The target was primosomal replication protein N from Neisseriales.

Target sequence: MQNQLVLTAAVEREDALRYTPAGLPVLEMWLRHQSRQREAGFERDVGCEVQALLIGEAARKLSGSLAGKMVTVSGFLSQRSLRNPRLVLHIEHVEFVKG

Starting nanobody (VHH), numbered sequentially along the chain: EVQLVESGGGLVQTGDSLRLSCAASGSTFRPGSMAWFRQAPGKQRELVARVRIDDRTEYADFAKVRFTISRDTAKQTVYLQMSSLRPEDTAVYYCAVSINLDKYWGQGTQVTVSS

Predicted complex (target, then binder):
Amino acid sequence: MQNQLVLTAAVEREDALRYTPAGLPVLEMWLRHQSRQREAGFERDVGCEVQALLIGEAARKLSGSLAGKMVTVSGFLSQRSLRNPRLVLHIEHVEFVKG
Amino acid sequence: EVQLVESGGGLVQTGDSLRLSCAASGSTFRPGSMAWFRQAPGKQRELVARVRIDDRTEYADFAKVRFTISRDTAKQTVYLQMSSLRPEDTAVYYCAVSINLDKYWGQGTQVTVSS
Repeated sequence: MQNQLVLTAAVEREDALRYTPAGLPVLEMWLRHQSRQREAGFERDVGCEVQALLIGEAARKLSGSLAGKMVTVSGFLSQRSLRNPRLVLHIEHVEFVKG
Repeated sequence: EVQLVESGGGLVQTGDSLRLSCAASGSTFRPGSMAWFRQAPGKQRELVARVRIDDRTEYADFAKVRFTISRDTAKQTVYLQMSSLRPEDTAVYYCAVSINLDKYWGQGTQVTVSS
């Protein structure tokens, strides 16, 4: 079943690296997106902020290097928790823009 | 684990076309960016073309006019369409996939272009 998002955004905030109980590194961040999009024949400015997280070896390797950078990410969306409907992007891939 | 299977290489004549394919597989595998590199005898491995996770493409100068990279995400397959081949294109062509900072390589496929 499909659940995939690709987004180019600035990393506005990067939290300190933390670990799951199983010992996997976790890196949480906030992404700010801004673009112009065409919707129903009209162009408009759009912007959003998305909380994202990256789990695993990539989180350890990238910790401390993302804040202030433009990135393209892909991954899947999930709610923060059963009681918190805020969406979180679970990152599967990240690439730096202008690389 | 990530497995890459290249195909489509062979012996062709100057001016011919050839299409390389690379299928990526793995039980939990979903590739990020995919690329073709080549290595001629006595030379360093060099980028030919890349398709990024947002589908933007990049080409080496020698490839910009004559080669086209494309991707079929449903099949996790990347292609390199090569046209107007020249003897200078003779090399082993390698498929590469990236998962964040890690790069994985195929075994390579030989392309030989005769005069």

All structures and binding effects described here were predicted by computation, and none was measured in the laboratory.

## Mutant 1

Each mutant was built on the reference, the best design so far, and replaced it only if predicted to bind better. The first was Arg30→Tyr + Asn100→Gln + Leu101→Phe. Arg30 in CDR1 formed a salt bridge with target Glu92. In CDR3, Asn100 hydrogen-bonded to the backbone of target Glu92 and Val94, and Leu101 lay against target Lys61 and Leu62. The mutant was flagged as probably far looser than the reference. No reliable pose emerged, perhaps because the salt bridge was lost or glutamine overreached asparagine's partners.

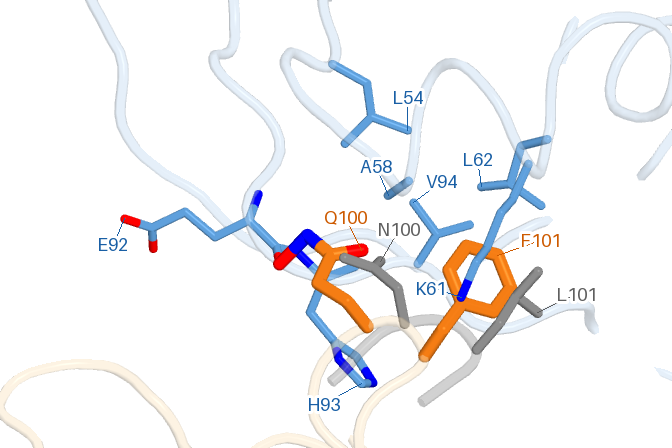
Asn100→Gln and Leu101→Phe near target Ala58, Lys61 and Val94, with old side chains gray, new ones orange and target residues blue. Each close-up shows one of several predicted models, with close polar atoms joined by dashes; the discussion ignores those that don't recur across predictions.

## Mutant 2

Arg30→His + Pro31→Val + Ser33→Glu altered CDR1, where Arg30 paired with target Glu92, Pro31 grazed His93 and Ser33 hydrogen-bonded to Glu95. Predicted binding strength shrank sharply. The complex could not be modelled confidently, and Glu33 may have been repelled by target Glu95.

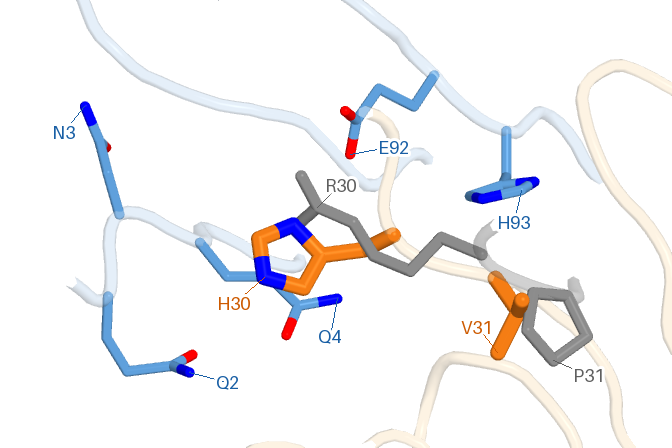
Arg30→His and Pro31→Val near target Gln4, Glu92 and His93.

## Mutant 3

In Ile53→Arg + Asp54→Asn + Ser98→Asn, the CDR2 residue Ile53 had rested on target Thr72, Val73, His93 and Glu95, Asp54 on Thr72, and Ser98 lightly on His93. The predicted association was much weaker than in the reference, with no dependable pose. A long, charged arginine plausibly fitted poorly against these strands.

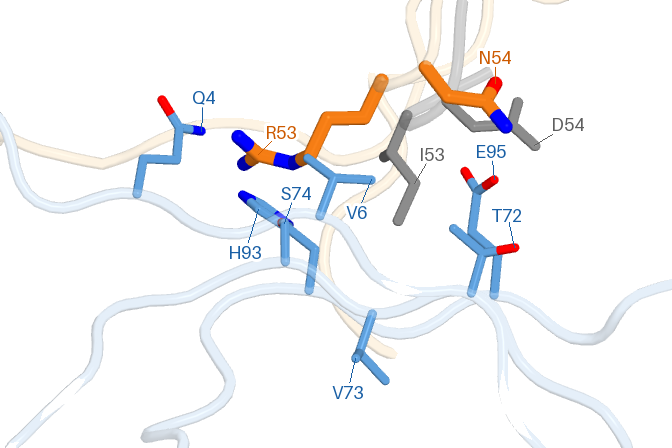
Ile53→Arg and Asp54→Asn, overlaid on the reference pose near target Thr72, His93 and Glu95.

## Mutant 4

Arg30→Asp + Gly32→Phe + Ile53→Leu + Asp54→Asn replaced the partner of target Glu92, a glycine skimming His93 and both residues contacting Thr72. Their predicted effect was to reduce binding greatly. Placement was uncertain, but Asp30 would have turned attraction to Glu92 into repulsion, and Phe32 may have crowded the loop.

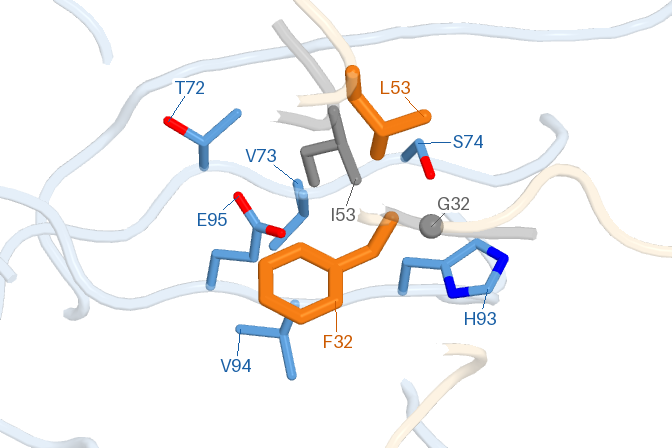
Ile53→Leu and Gly32→Phe, overlaid on the reference pose near target Thr72 and His93.

## Mutant 5

Gly32→Pro + Ile53→Leu + Asp54→Glu + Asp102→Phe changed the same glycine and CDR2 pair, along with the aspartate that bridged to target Lys61. The prediction was for much looser binding, and no convincing complex formed. Proline may have distorted CDR1, while Phe102 could not preserve the ion pair.

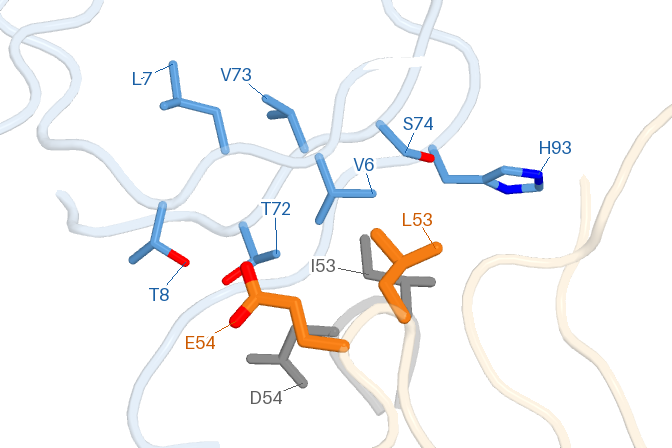
Ile53→Leu and Asp54→Glu, overlaid on the reference pose near target Val6 and Thr72.

## Mutant 6

Arg30→Lys + Ile53→Val + Leu101→Phe involved the residues contacting, respectively, target Glu92, the strands around Thr72 and His93, and helical Lys61 and Leu62. Predicted binding strength grew, and this mutant became the reference.

Lys30 lay against Glu92 without a salt bridge. Val53 exchanged target Val73 for Val6 and made a backbone hydrogen bond to Glu95, while Phe101 extended its coverage to Ala58. Binder Pro31 gained contacts with target Gln4 and Ser74, although Ser33 and Arg52 lost their polar links to Glu95. The smaller valine may have let CDR2 approach the strand, and the aromatic ring seemed suited to the helix's nonpolar patch. Neither was tested alone, and Phe101 had also appeared in mutant 1.

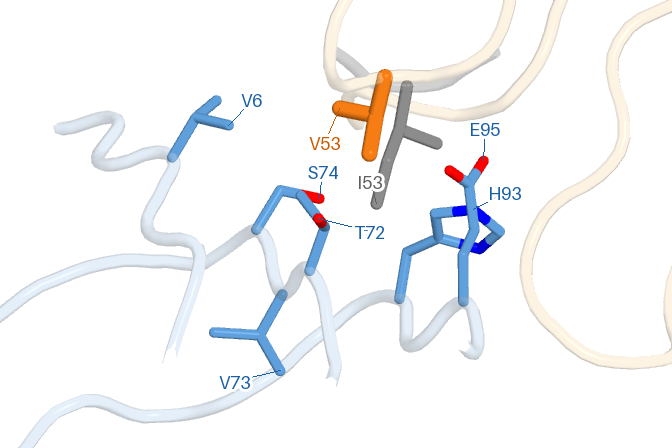
Ile53→Val near target Val6, Thr72, His93 and Glu95.

## Mutant 7

In Pro31→Gly + Arg52→Gly + Val53→Pro + Asn100→Gly, the old residues had engaged target Ser74 (Pro31), Glu95 (Arg52 and Val53) and the Glu92–Val94 backbone (Asn100). The modelled interaction was far weaker than in the reference, with no trustworthy pose. The glycines removed contacting side chains, and proline lacks a backbone hydrogen-bond donor, so several anchors probably vanished together.

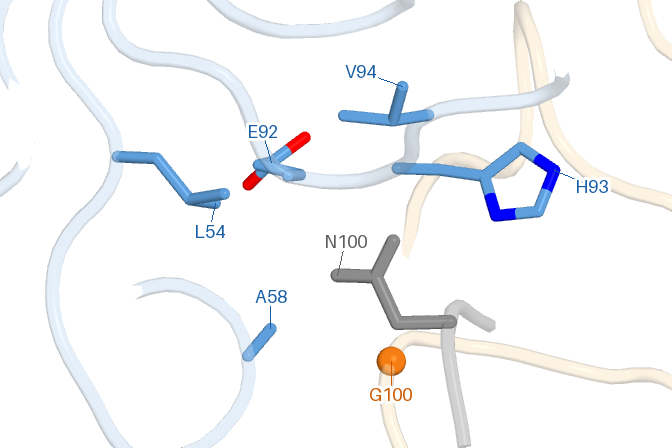
Asn100→Gly, overlaid on the reference pose near target Ala58, Glu92 and Val94.

## Mutant 8

Pro31→Met + Ser33→Ala + Ile99→Leu replaced the proline lying on target Gln4 and Ser74 and two residues that only brushed the Glu92–Glu95 strand. The combination was predicted to improve binding and was carried forward. Met31 kept the packing and backbone hydrogen bond with Ser74, Ala33 and Leu99 remained peripheral, and Val53 lost target Val6. These contacts did not explain the gain.

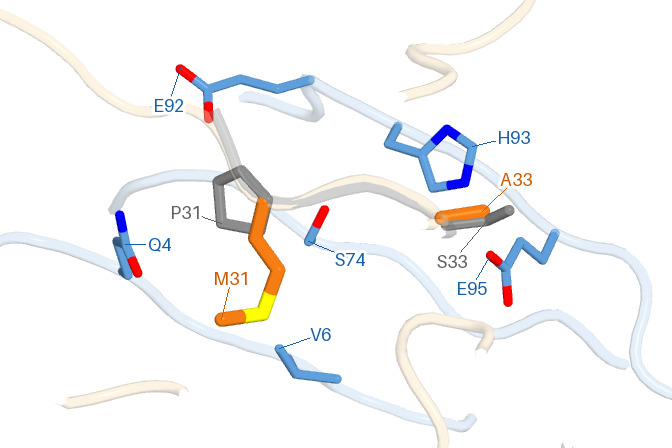
Pro31→Met and Ser33→Ala near target Gln4, Ser74 and Glu95.

## Mutant 9

Before Arg52→Gln + Arg56→Tyr + Ser98→Ile, Arg52 rested on target Glu95, Arg56 hydrogen-bonded to the backbone of Phe96 and Val97, and Ser98 grazed His93. The mutant was flagged as probably much looser and could not be placed reliably. Removing two positive charges near acidic Glu95 was one possible cause.

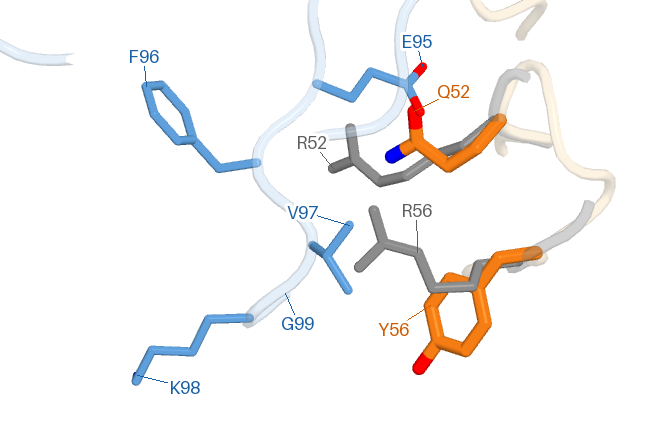
Arg56→Tyr and Arg52→Gln, overlaid on the reference pose near target Glu95, Phe96 and Val97.

## Mutant 10

Phe29→Tyr + Lys30→Pro + Asn100→Arg affected a backbone hydrogen bond to target Gln4, a contact with Glu92 and the asparagine's bonds to Glu92–Val94. Computed binding strength fell steeply, leaving the pose unresolved. Arginine was probably too long to reproduce those bonds, and proline may have strained CDR1.

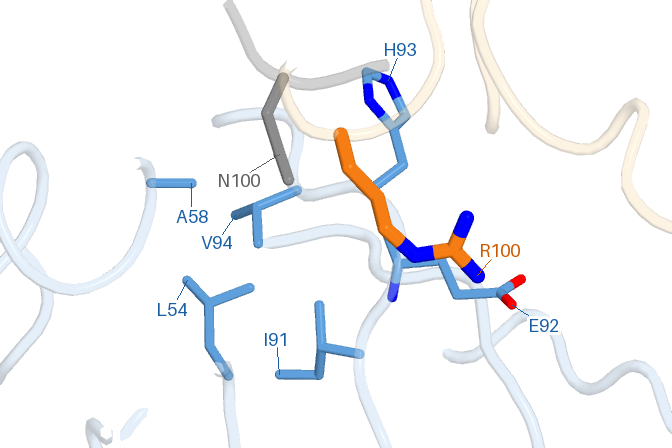
Asn100→Arg, overlaid on the reference pose near target Ala58, Glu92 and Val94.

## Mutant 11

Gly32→Ser + Leu99→Ser + Asn100→Ile changed two residues marginally touching target His93, together with the strand-binding asparagine. The predicted association was much weaker than in the reference, and no credible pose was found. Isoleucine's side chain cannot form hydrogen bonds, which may have freed CDR3 from the strand.

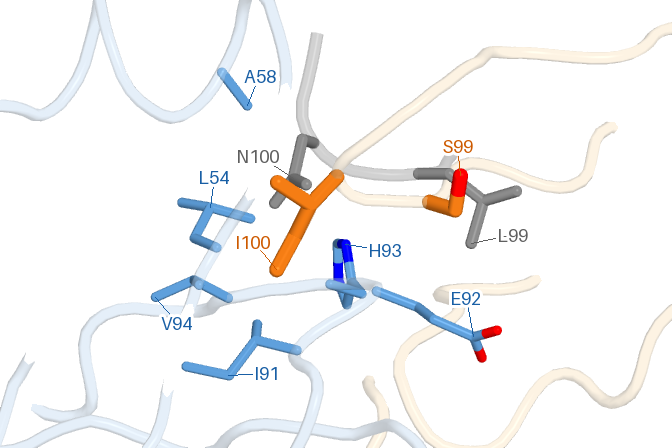
Asn100→Ile and Leu99→Ser, overlaid on the reference pose near target Glu92, His93 and Val94.

## Mutant 12

In Phe29→Met + Asp54→Ser + Arg56→Glu + Ser98→Thr, Phe29 had bonded to target Gln4, and Asp54 to Thr72 while lying near the like-charged Glu95. Arg56 had held the Phe96–Val97 backbone, and Ser98 had skimmed His93. The predicted effect was to improve binding, making this the new reference.

Ser54 packed against Thr72 and formed a backbone hydrogen bond to Glu95. Met29 and Thr98 made only faint contact and Glu56 nothing persistent, but Arg52 regained its salt bridge with Glu95 and bonded to the Phe96 backbone. Met31 reached target Val6, while Val53 left Thr72. Relief of repulsion at position 54 may have contributed, although it was not isolated. Neutral asparagine there had accompanied predicted losses, so small size may also have mattered.

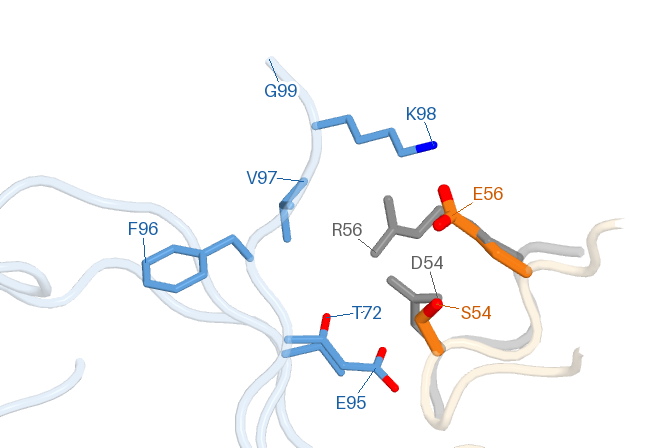
Asp54→Ser and Arg56→Glu near target Thr72, Glu95 and Phe96.

## Mutant 13

Gly32→Leu + Leu99→Val + Asn100→Phe + Phe101→Leu altered two light contacts with target His93, the hydrogen bonds to Glu92–Val94 and the ring covering Ala58, Lys61 and Leu62. Binding was predicted to be far looser, without a confident pose. Leu101 had been tolerated in the starting design, so bulk at positions 32 and 100 seemed likelier to be responsible.

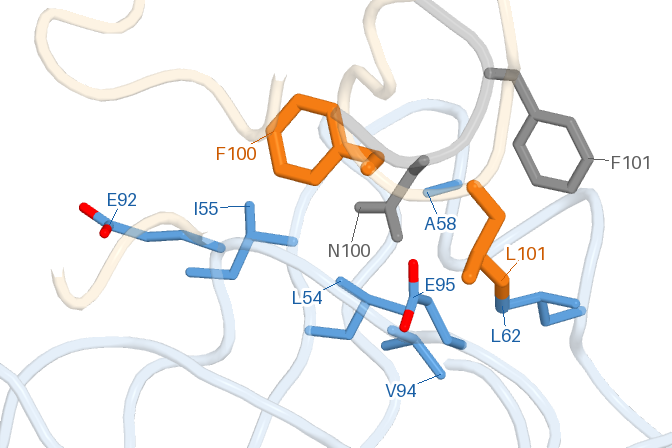
Asn100→Phe and Phe101→Leu near target Leu54, Ala58 and Leu62.

## Mutant 14

Gly32→Arg + Arg52→Tyr + Ser54→Arg + Leu99→Phe replaced two residues bonded to target Glu95 and two brushing His93. Predicted binding strength dropped markedly, and the nanobody found no settled position. Tyr52 could not maintain the salt bridge, and the three other, larger side chains may have crowded the interface.

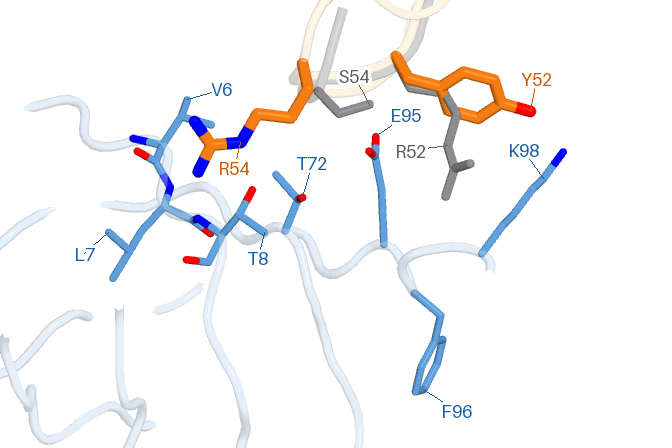
Arg52→Tyr and Ser54→Arg, overlaid on the reference pose near target Thr72, Glu95 and Phe96.

## Mutant 15

In Lys30→Asn + Gly32→Leu + Asn100→Tyr + Phe101→Ile, the old residues had touched target Glu92, His93, the Glu92–Val94 backbone and the helix, respectively. The modelled interaction was much weaker than in the reference, with no reliable geometry. As in mutant 13, an aromatic ring probably could not substitute for the compact amide of Asn100.

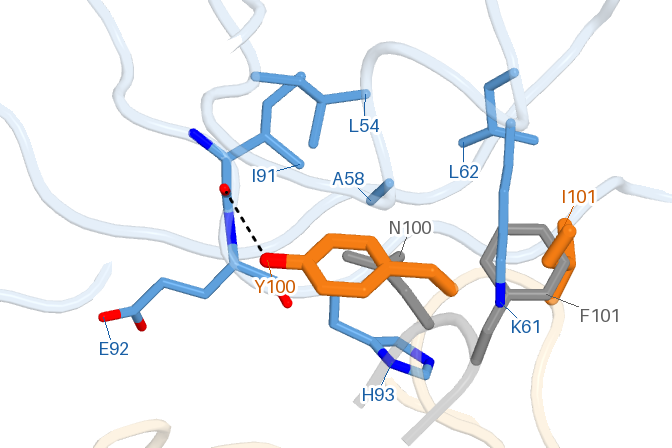
Asn100→Tyr and Phe101→Ile near target Ala58, Leu62 and Glu92.

## Mutant 16

Met31→Pro + Val53→Ile + Ser54→Asn + Phe101→Leu changed the residues contacting target Val6 and Ser74, His93 and Glu95, Thr72, and the helix. The predicted effect was to reduce binding greatly, and the pose was uncertain. Three mutations restored starting residues, possibly undoing earlier gains, while Asn54 may have fitted less well than serine.

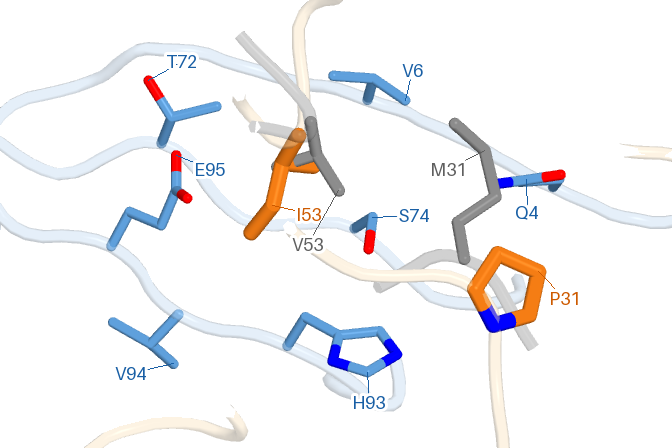
Val53→Ile and Met31→Pro, overlaid on the reference pose near target Val6, Ser74 and Glu95.

## Requirements of the target

The best design was mutant 12, which retained the mutations of mutants 6 and 8. It was predicted to bind far better than the starting nanobody, with moderate confidence in its interface.

Final sequence: EVQLVESGGGLVQTGDSLRLSCAASGSTMKMGAMAWFRQAPGKQRELVARVRVSDETEYADFAKVRFTISRDTAKQTVYLQMSSLRPEDTAVYYCAVTLNFDKYWGQGTQVTVSS

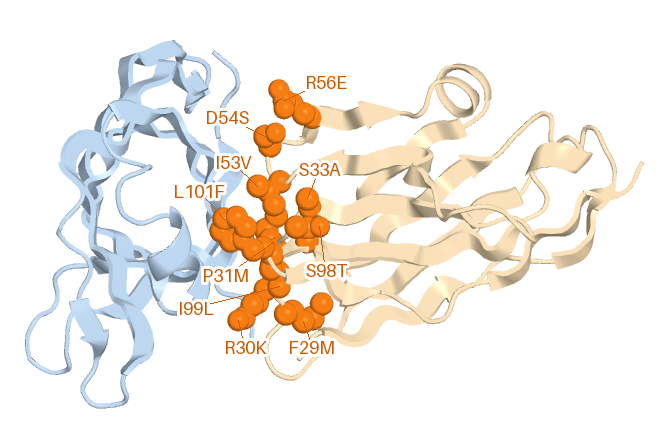
The final complex, with the target pale blue, the binder pale orange and side chains differing from the start shown as orange spheres.

The predictions favored a binder that hydrogen-bonded along the target's Glu92–Phe96 strand. Asn100 supplied a short amide for that backbone, Arg52 a positive charge for Glu95, and the compact Val53 and Ser54 backbone bonds to Glu95. On either side, hydrophobic Phe101 covered target Ala58, Lys61 and Leu62, and Met31 covered Val6 and Ser74. Position 30, beside target Glu92, appeared to prefer lysine or arginine.

Every mutant that replaced Gly32, Arg52 or Asn100 was predicted to bind far more weakly, although mutations always came in groups and individual effects remained inferences. The predictions thus favored keeping those three residues and avoiding bulk at positions 53 and 54, as well as acidic side chains directly facing target Glu92 or Glu95.